# Side-chain chemistry at a nanobody interface with a phage protein

The site on this phage protein mixes aromatic rings and prolines with acidic, basic and amide side chains. A binder has to cover the nonpolar surfaces while compensating any polar group that it removes from water. The structures and outcomes described here are computed rather than measured, with each effect obtained by comparing predicted interfaces.

Target sequence: MGVLFKKDTITIYNKYYSTKDDIDKYQRTVIKGVNWQGKKHATVSDKGLLLADSTLIFIDKLDNYISPKKFAKLSDPERPNYFTFTQGDKIVKGEVYFEITGVKPYRVADLEQNFDDVIDVKSVSIMDTHMEVEGV

Starting nanobody (VHH): EVQLVESGGGLVQAGGSLRLSCAASGFTVSGSIATWYRQAPGKEREWVAAIDPGDLLMYADSVKGRFTISRDNSKNTVYLQMNSLKPEDTAVYYCNVLKFPRTAYYDEYWGQGTQVTVSS

A model of the two together, with the target as the first chain:
């Protein structure tokens, strides 16, 4: 049994190091049919109310998902065929076409400035029927 | 044969308007990143306006509210409408297109530049 209520779309940006170009690069993949659940909690401190968000994303197992270690070993021609979830990757809610090139106005900071629901991947859990991705 | 050709530059008085065009041949501008840059004499080239493959518009702070980037896929052309021009907008304006046959890989194309001169 797959993920229920999978009406959401996400866009994942996989960060990888290009040894050829000696620079970090990002690969963008749009994933349709997911369940995005945002969570919020508030913490009271001496400085007042603090809000923290976490997000849980439920995703069916997909043929083009591979583990972070296998993704890191892909050749440049192969890499666009796959995606992964690694700590530090970015996820945006929705189908987003923004490409990260690393120079203004195409930096990670520019992505975060232009889209409201940008999260960092914290962890992924592989279950029998699906994957669960947690981010902040 | 792949080309980007800018046009529409010229001399204009402060407060005036110009529309720059960047016509592409040999590839399509739809689904690409297009960026206008400018370079004044003795200065580094700086980005001015950009449009991403999803038609997200981005502007440098110095031109927000005065310049508008757009794309016409039927004419395979990117435009920069420049209003309320100031002498500090004087520069050679360059069109840049990044064509992504796959994410993370792109071909980069530059035009030859068009001169914009704003007199006070």
């Amino acid at each position: 049994m797959g993920v229920l209520f999978k009406k959401d779309t996400i866009t994942i940006y996989n960060k990888y190091y290009s040894t050829k170009d000696d620079i970090d690069k990002y690969q963008r993949t749009v994933i349709k049919g997911v369940n995005w659940q945002g969570k919020k909690h508030a913490t009271v401190s001496d400085k007042g109310l603090l809000l923290a968000d976490s997000t849980l994303i439920f995703i069916d197992k997909l043929d083009n998902y591979i583990s972070p270690k296998k993704f890191a070993k892909l050749s440049d021609p192969e890499r666009p065929n796959y995606f992964t979830f690694t700590q530090g990757d970015k996820i945006v809610k929705g189908e987003v076409y923004f490409e990260i090139t690393g120079v203004k106005p195409y930096r990670v900071a520019d992505l975060e400035q232009n889209f409201d629901d940008v999260i960092d991947v914290k962890s992924v859990s592989i279950m029998d029927t699906h994957m669960e991705v947690e981010g902040v | 044969e792949v080309q980007l050709v800018e046009s529409g530059g010229g001399l204009v008085q402060a407060g005036g308007s110009l529309r720059l065009s960047c016509a592409a041949s040999g590839f399509t501008v739809s689904g690409s990143i297009a960026t206008w840059y400018r370079q004044a004499p003795g200065k580094e080239r700086e980005w001015v306006a950009a449009i991403d493959p999803g038609d997200l518009l981005m502007y440098a702070d110095s031109v927000k509210g005065r310049f508008t980037i757009s794309r016409d896929n039927s004419k395979n052309t990117v435009y920069l409408q420049m209003n309320s021009l100031k002498p500090e907008d004087t520069a050679v304006y360059y069109c840049n297109v990044l064509k992504f046959p796959r994410t993370a890989y792109y071909d980069e194309y530059w035009g030859q530049g068009t001169q914009v001169t704003v007199s006070s």

Numbering is sequential along each chain and follows no antibody scheme. The nanobody meets the target through its three binding loops, CDR1 to CDR3, and framework residue Trp47. Each round applies one or two substitutions to the baseline, the best design up to that point.

## CDR3 at target Gln27 and Arg28

Round 1 makes Thr103Gln in CDR3, and predicted affinity falls sharply. The original threonine rests against target Gln27 and Arg28 and hydrogen-bonds to the Arg28 backbone and to Glu99. With glutamine, no reliable bound arrangement emerges. Its amide can also form hydrogen bonds, but the longer side chain probably carries it past these partners.

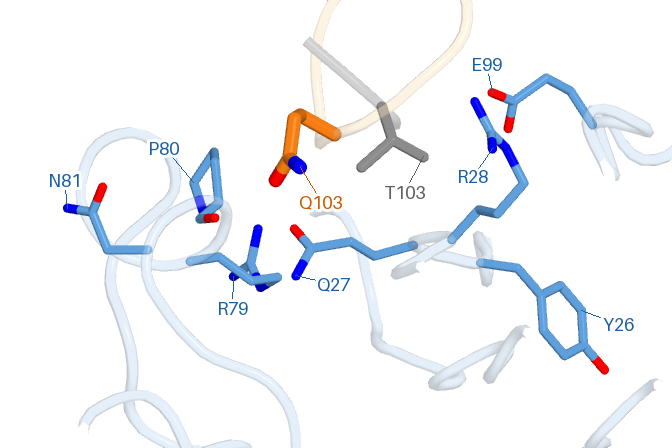
Thr103Gln near target Gln27, Arg28 and Glu99, with the old side chain in gray, the new one in orange and target residues in blue. The close-ups each come from a single predicted structure, whose polar contacts are dashed; the text goes by what most predictions agree on, which may be fewer bonds.

In round 2, Thr103Ile is predicted to impair binding severely, and the nanobody's placement becomes uncertain. Isoleucine keeps threonine's branched shape but has an ethyl group in place of the hydroxyl. It likely adds bulk while leaving the target's Arg28 backbone and Glu99 without their polar partner.

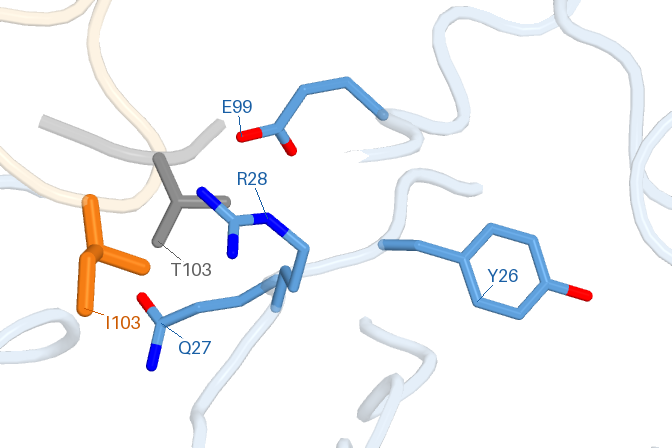
Thr103Ile beside target Tyr26, Gln27, Arg28 and Glu99.

## CDR1, CDR2 and the neighbors of binder position 103

Round 3 combines Thr35Val in CDR1 with Asp52Thr in CDR2 and comes out far behind in the prediction. In the baseline, binder Thr35 hydrogen-bonds to target Tyr106, while binder Asp52 only grazes target Tyr97 and Phe98. Valine matches threonine's shape but cannot make that bond. This is a plausible cause, although the variant has no dependable pose and neither substitution is tested alone.

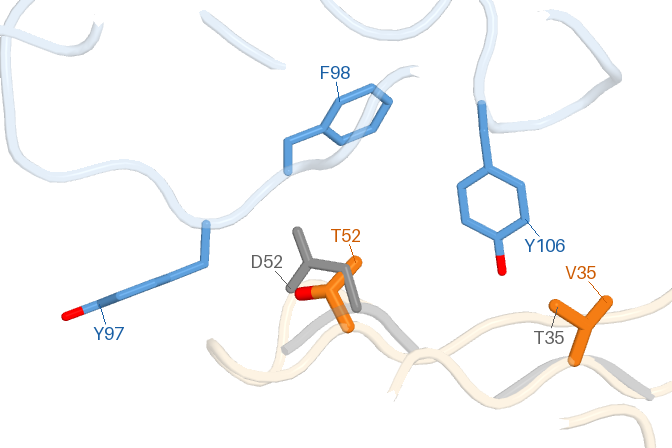
Thr35Val and Asp52Thr laid onto the earlier design's pose, with target Tyr97, Phe98 and Tyr106.

Met58His and Ala104Gly, paired in round 4, are computed to be strongly unfavorable, and the complex is poorly defined. Binder Met58 lies against target Phe98, Pro105 and Tyr106, and binder Ala104 against target Tyr16 and Gln27. A rigid, polar histidine may suit the first patch less well than flexible methionine, while glycine removes a methyl group and may loosen CDR3. Either could be responsible.

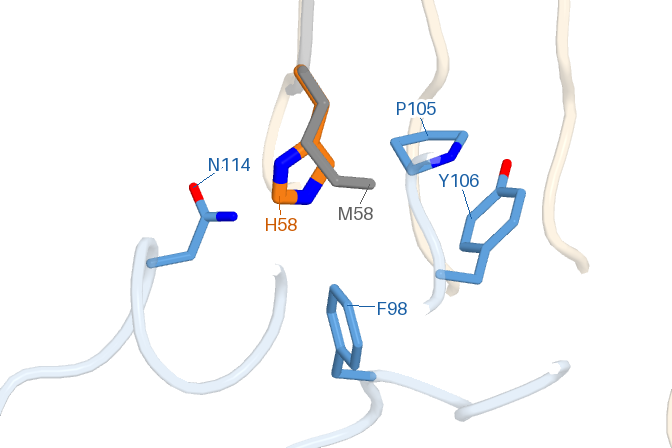
Met58His laid onto the earlier design's pose, among target Phe98, Pro105, Tyr106 and Asn114.

With Ala104Ser in round 5, predicted affinity falls, though less steeply than in the preceding rounds. Serine adds a hydroxyl to the methyl group that meets target Tyr16 and Gln27. The variant cannot be placed with confidence, so a cost for crowding or burying that hydroxyl remains an inference.

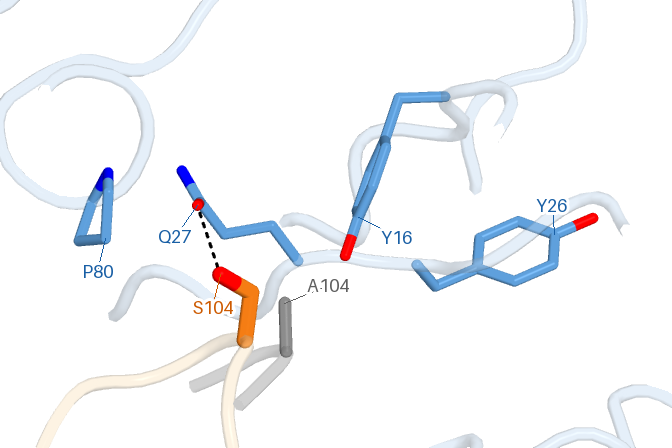
Ala104Ser with target Tyr16, Tyr26, Gln27 and Pro80.

Round 6 introduces Arg102Ser, which is predicted to impair binding greatly and yields no trustworthy pose. Binder Arg102 leans on target Pro80 without forming a salt bridge. Its value may therefore lie in the reach and packing surface of a long side chain, which serine lacks. The starting design remains the baseline.

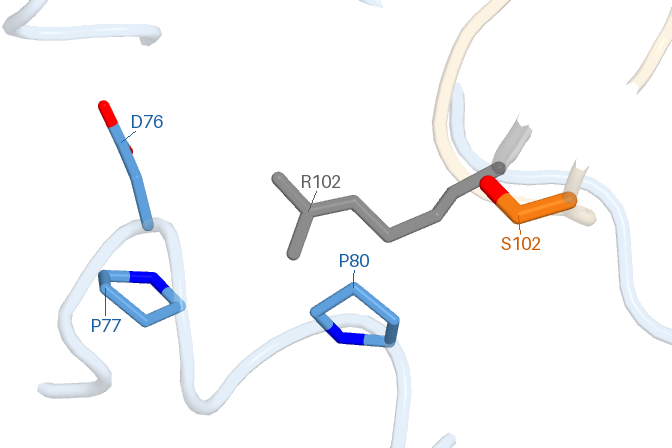
Arg102Ser near target Asp76, Pro77 and Pro80.

## Charge in CDR3

Asp107Asn, in round 7, is predicted to improve binding and is carried into the baseline. Neither residue at this binder position makes a persistent contact with the target. Elsewhere, binder Ile33 loses its contact with target Glu99, and binder Thr35 its hydrogen bond to target Tyr106, so the contacts do not explain the gain. Removing a negative charge might alter the loop's conformation or ease longer-range repulsion.

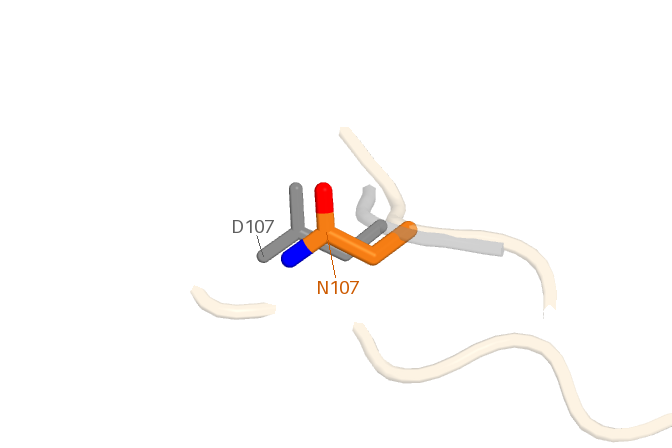
Asp107Asn, with no target residue close enough to be drawn.

Round 8 applies Thr103Asp to the new baseline, and predicted affinity falls steeply, with no well-defined complex. Threonine's hydroxyl can donate a hydrogen bond to target Glu99, whereas an ionized aspartate side chain cannot and would be expected to repel it. The nearby positive charge of target Arg28 apparently does not compensate.

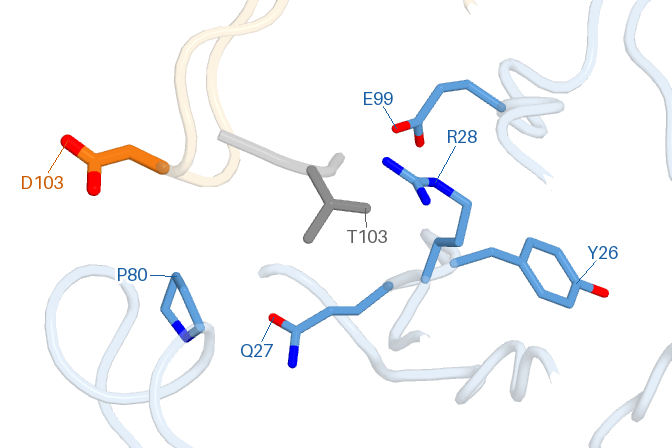
Thr103Asp laid onto the earlier design's pose, near target Gln27, Arg28 and Glu99.

## Packing surfaces of CDR2 and CDR3

In round 9, Leu56Ser is computed to be highly unfavorable. Binder Leu56 nestles against target Phe98, Asn114 and Phe115, a largely aromatic surface that suits a branched hydrocarbon. The serine variant has no reliable pose, probably because a short polar side chain leaves that surface uncovered.

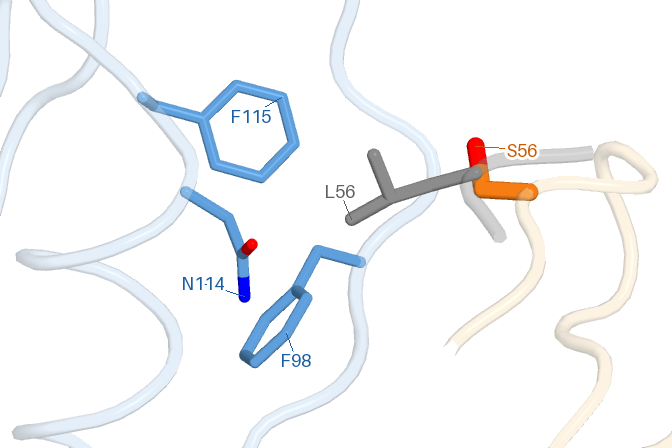
Leu56Ser beside target Phe98, Asn114 and Phe115.

Round 10 tests Ala104Val, which comes out far behind in the prediction and leaves the binding geometry unresolved. In the current baseline, binder Ala104 touches target Tyr16 and hydrogen-bonds through its backbone to target Lys25. Valine's branching may prevent so close an approach. Together with the serine result, this suggests that there is little room beyond a methyl group.

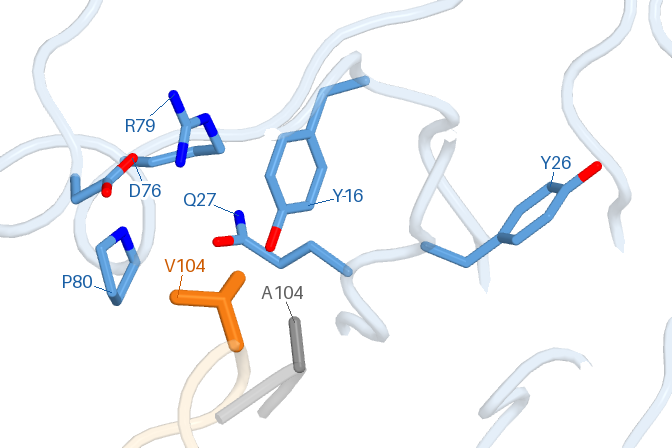
Ala104Val with target Tyr16, Tyr26, Gln27, Asp76, Arg79 and Pro80.

Ala50Trp, in round 11, is predicted to impair binding severely. The small side chain of binder Ala50 already reaches target Tyr106, and the variant gives no convincing complex. Although tryptophan often pairs well with tyrosine, its indole ring here would probably hold the two surfaces apart.

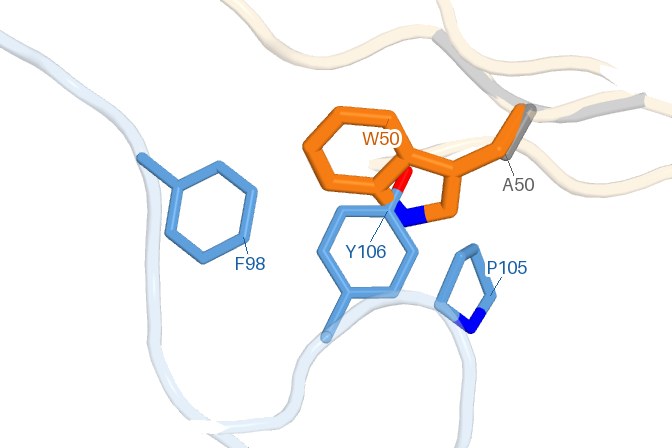
Ala50Trp laid onto the earlier design's pose, with target Phe98, Pro105 and Tyr106.

Round 12 joins Met58Phe with Phe100Arg, and predicted affinity falls far below the baseline. Binder Met58 fits among target Phe98, Pro105, Tyr106 and Asn114, where a rigid ring may adapt poorly. Binder Phe100 lies against target Glu99, with which arginine could in principle form a salt bridge, but no credible pose emerges to support one. The loss cannot be assigned to either substitution.

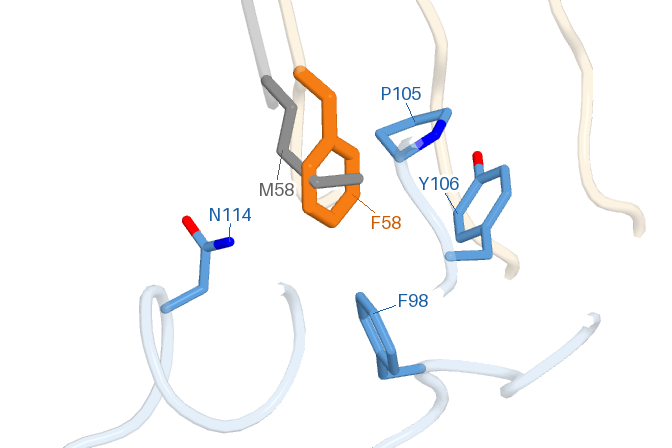
Met58Phe among target Phe98, Pro105, Tyr106 and Asn114.

In round 13, Arg102Val is computed to be strongly unfavorable. Valine gives up the contact with target Pro80 and finds no lasting replacement. Neighboring binder Thr103 also loses its packing against target Gln27 and Arg28 and its hydrogen bond to the Arg28 backbone.

Other contacts appear without offsetting the loss: binder Ile33 meets target Glu99, binder Asp52 meets target Tyr97, and binder Thr35 again hydrogen-bonds to target Tyr106. Arginine thus seems to help seat this stretch of CDR3, which would also account for the serine result in round 6.

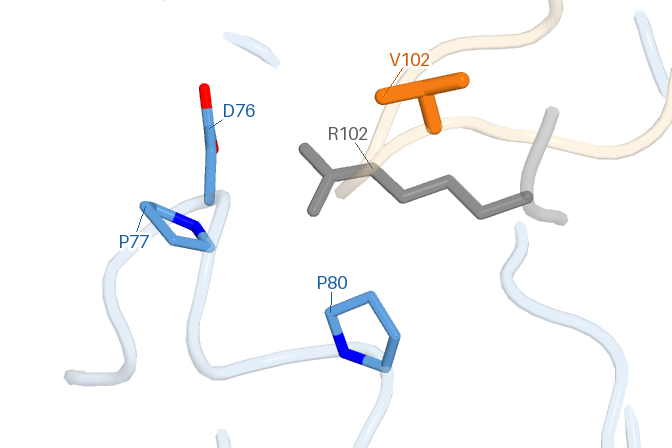
Arg102Val near target Asp76, Pro77 and Pro80.

Round 14 makes Ala50Met, which comes out far behind in the prediction and cannot be positioned reliably. Methionine is slimmer and more flexible than tryptophan, yet it too is a poor replacement for the alanine against target Tyr106. Limited space is the simplest reading of both results.

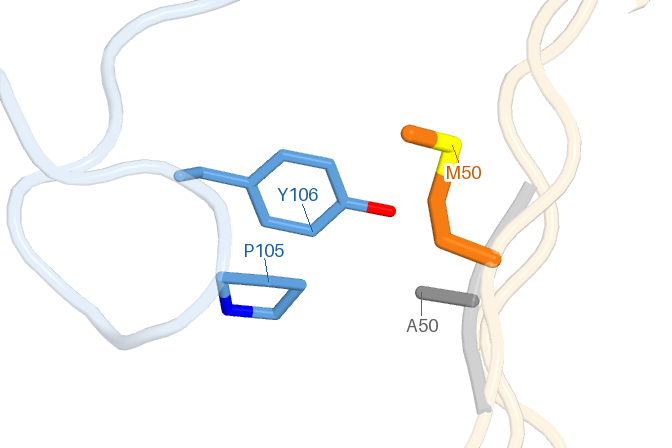
Ala50Met beside target Pro105 and Tyr106.

## The hydroxyl groups of CDR3

Round 15 combines Thr103Ser with Tyr105Glu, and predicted affinity rises, so both enter the baseline. Binder Ser103 keeps the hydrogen bonds to target Glu99 and the Arg28 backbone and still touches Arg28, though not Gln27 in this model. That fits a preference for a short side chain bearing a hydroxyl, which glutamine, isoleucine and aspartate all lack.

Before the change, binder Tyr105 hydrogen-bonds to target Tyr16, Asp76 and Arg79 and rests on Asp76, whereas Glu105 has no consistent partner at this stage. The contacts therefore do not account for the gain, and neither substitution can be credited separately.

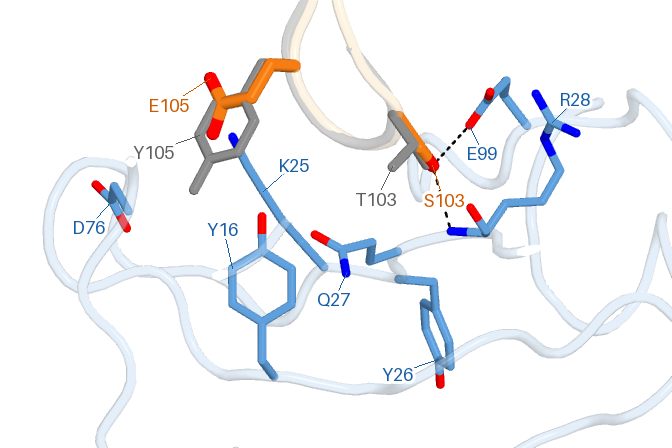
Thr103Ser and Tyr105Glu with target Tyr16, Lys25, Gln27, Arg28, Asp76 and Glu99.

## CDR1 and CDR2 along target Tyr97 to Glu99

Ile33Gln, in round 16, is computed to be favorable and joins the baseline. Binder Ile33 touches only target Tyr106. Glutamine preserves that contact, lies against target Glu99 and hydrogen-bonds to its backbone, which probably explains the gain.

Alongside it, the backbone of binder Ala34 forms a hydrogen bond to target Tyr106. Some shifts look less helpful: binder Met58 loses touch with target Pro105, and binder Glu105 comes near the like charge of target Asp21.

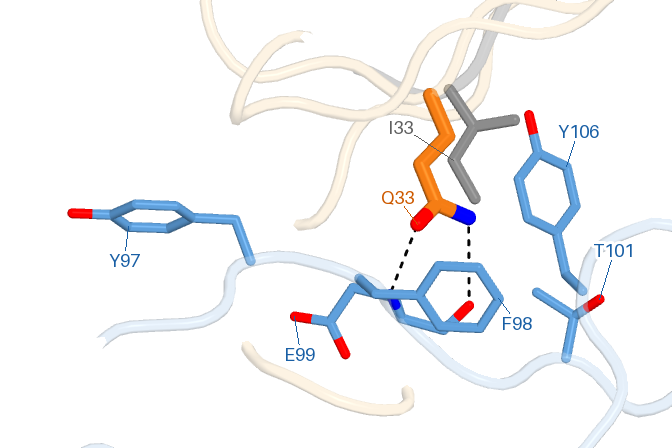
Ile33Gln near target Tyr97, Phe98, Glu99, Thr101 and Tyr106.

Round 17 changes the same position with Gln33Leu, which is predicted to impair binding. Leucine still reaches target Tyr106 but loses both the packing and the backbone hydrogen bond at Glu99, and binder Asp52 no longer rests on target Phe98. Since leucine and isoleucine both trail glutamine, the amide appears to supply something that hydrocarbon of similar size cannot. Gln33 is retained.

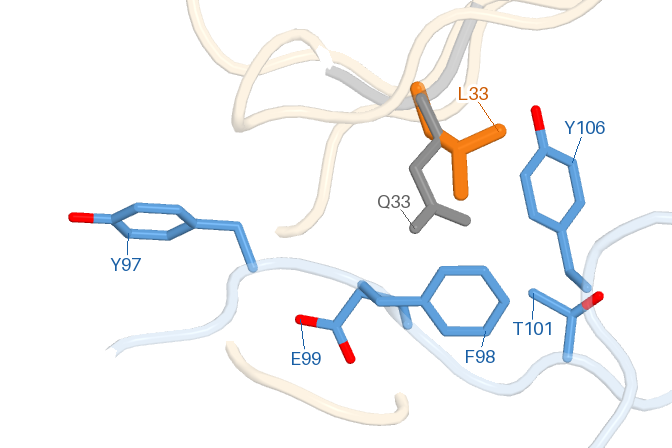
Gln33Leu near target Tyr97, Phe98, Glu99, Thr101 and Tyr106.

In round 18, Gly54Phe comes out behind in the prediction and is not kept. Binder Gly54 only brushes target Tyr97, while phenylalanine lies against both Glu95 and Tyr97. However, binder Asp52 loses its contact with target Phe98, and binder Ser103 loses its packing on target Arg28 and its hydrogen bond to Glu99. The ring may gain local contact by shifting the nanobody away from more valuable interactions.

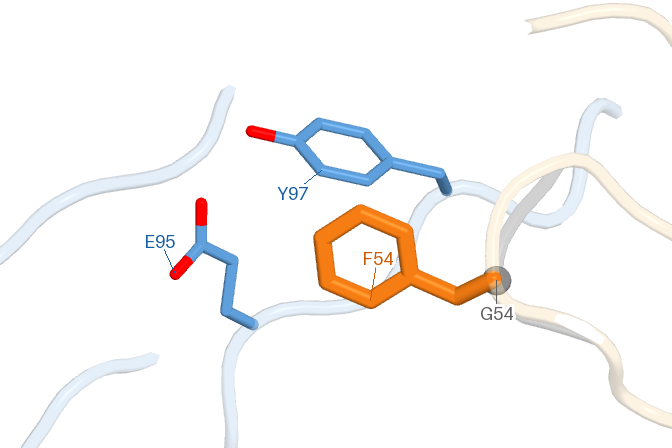
Gly54Phe beside target Glu95 and Tyr97.

## The whole interface

The best design is the baseline set in round 16. It carries Ile33Gln, Thr103Ser, Tyr105Glu and Asp107Asn, has a confidently modelled interface, and comes out far ahead of the starting nanobody in the prediction.

Final nanobody: EVQLVESGGGLVQAGGSLRLSCAASGFTVSGSQATWYRQAPGKEREWVAAIDPGDLLMYADSVKGRFTISRDNSKNTVYLQMNSLKPEDTAVYYCNVLKFPRSAEYNEYWGQGTQVTVSS

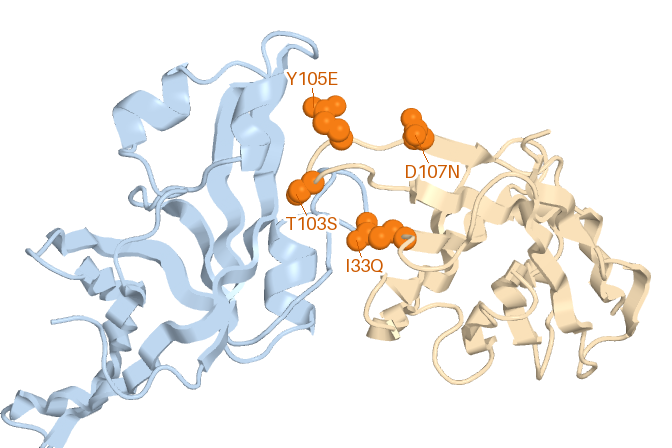
The whole final complex, with the target in pale blue, the binder in pale orange and the side chains that differ from the start as orange spheres.

On the target's aromatic surface, the predictions favor closely fitted nonpolar side chains. Binder Leu56 covers target Phe98 and Phe115, and a small Ala50 accommodates target Tyr106. Binder Met58, Thr35 and Asp52 also engage this surface, and Phe100 lies on target Glu99, but these four are changed only in pairs, so their individual importance is unresolved. Binder Trp47, against target Lys104 and Pro105, is untested.

For polar contacts, the predictions favor glutamine at binder position 33, reaching the target's Glu99 backbone, and serine or threonine at 103, linking target Glu99 and the Arg28 backbone. On either side of 103, they favor a long arginine against target Pro80 and a small alanine against target Tyr16. Neutral asparagine is preferred to aspartate at binder position 107. Binder Glu105 forms a salt bridge with target Lys25 in the final model but also sits near Asp21, leaving its own contribution uncertain.

The changes to avoid, according to these predictions, are added bulk at binder positions 50, 54 and 104, a short side chain at 56 or 102, loss of the amide at 33, and a longer, nonpolar or acidic residue at 103.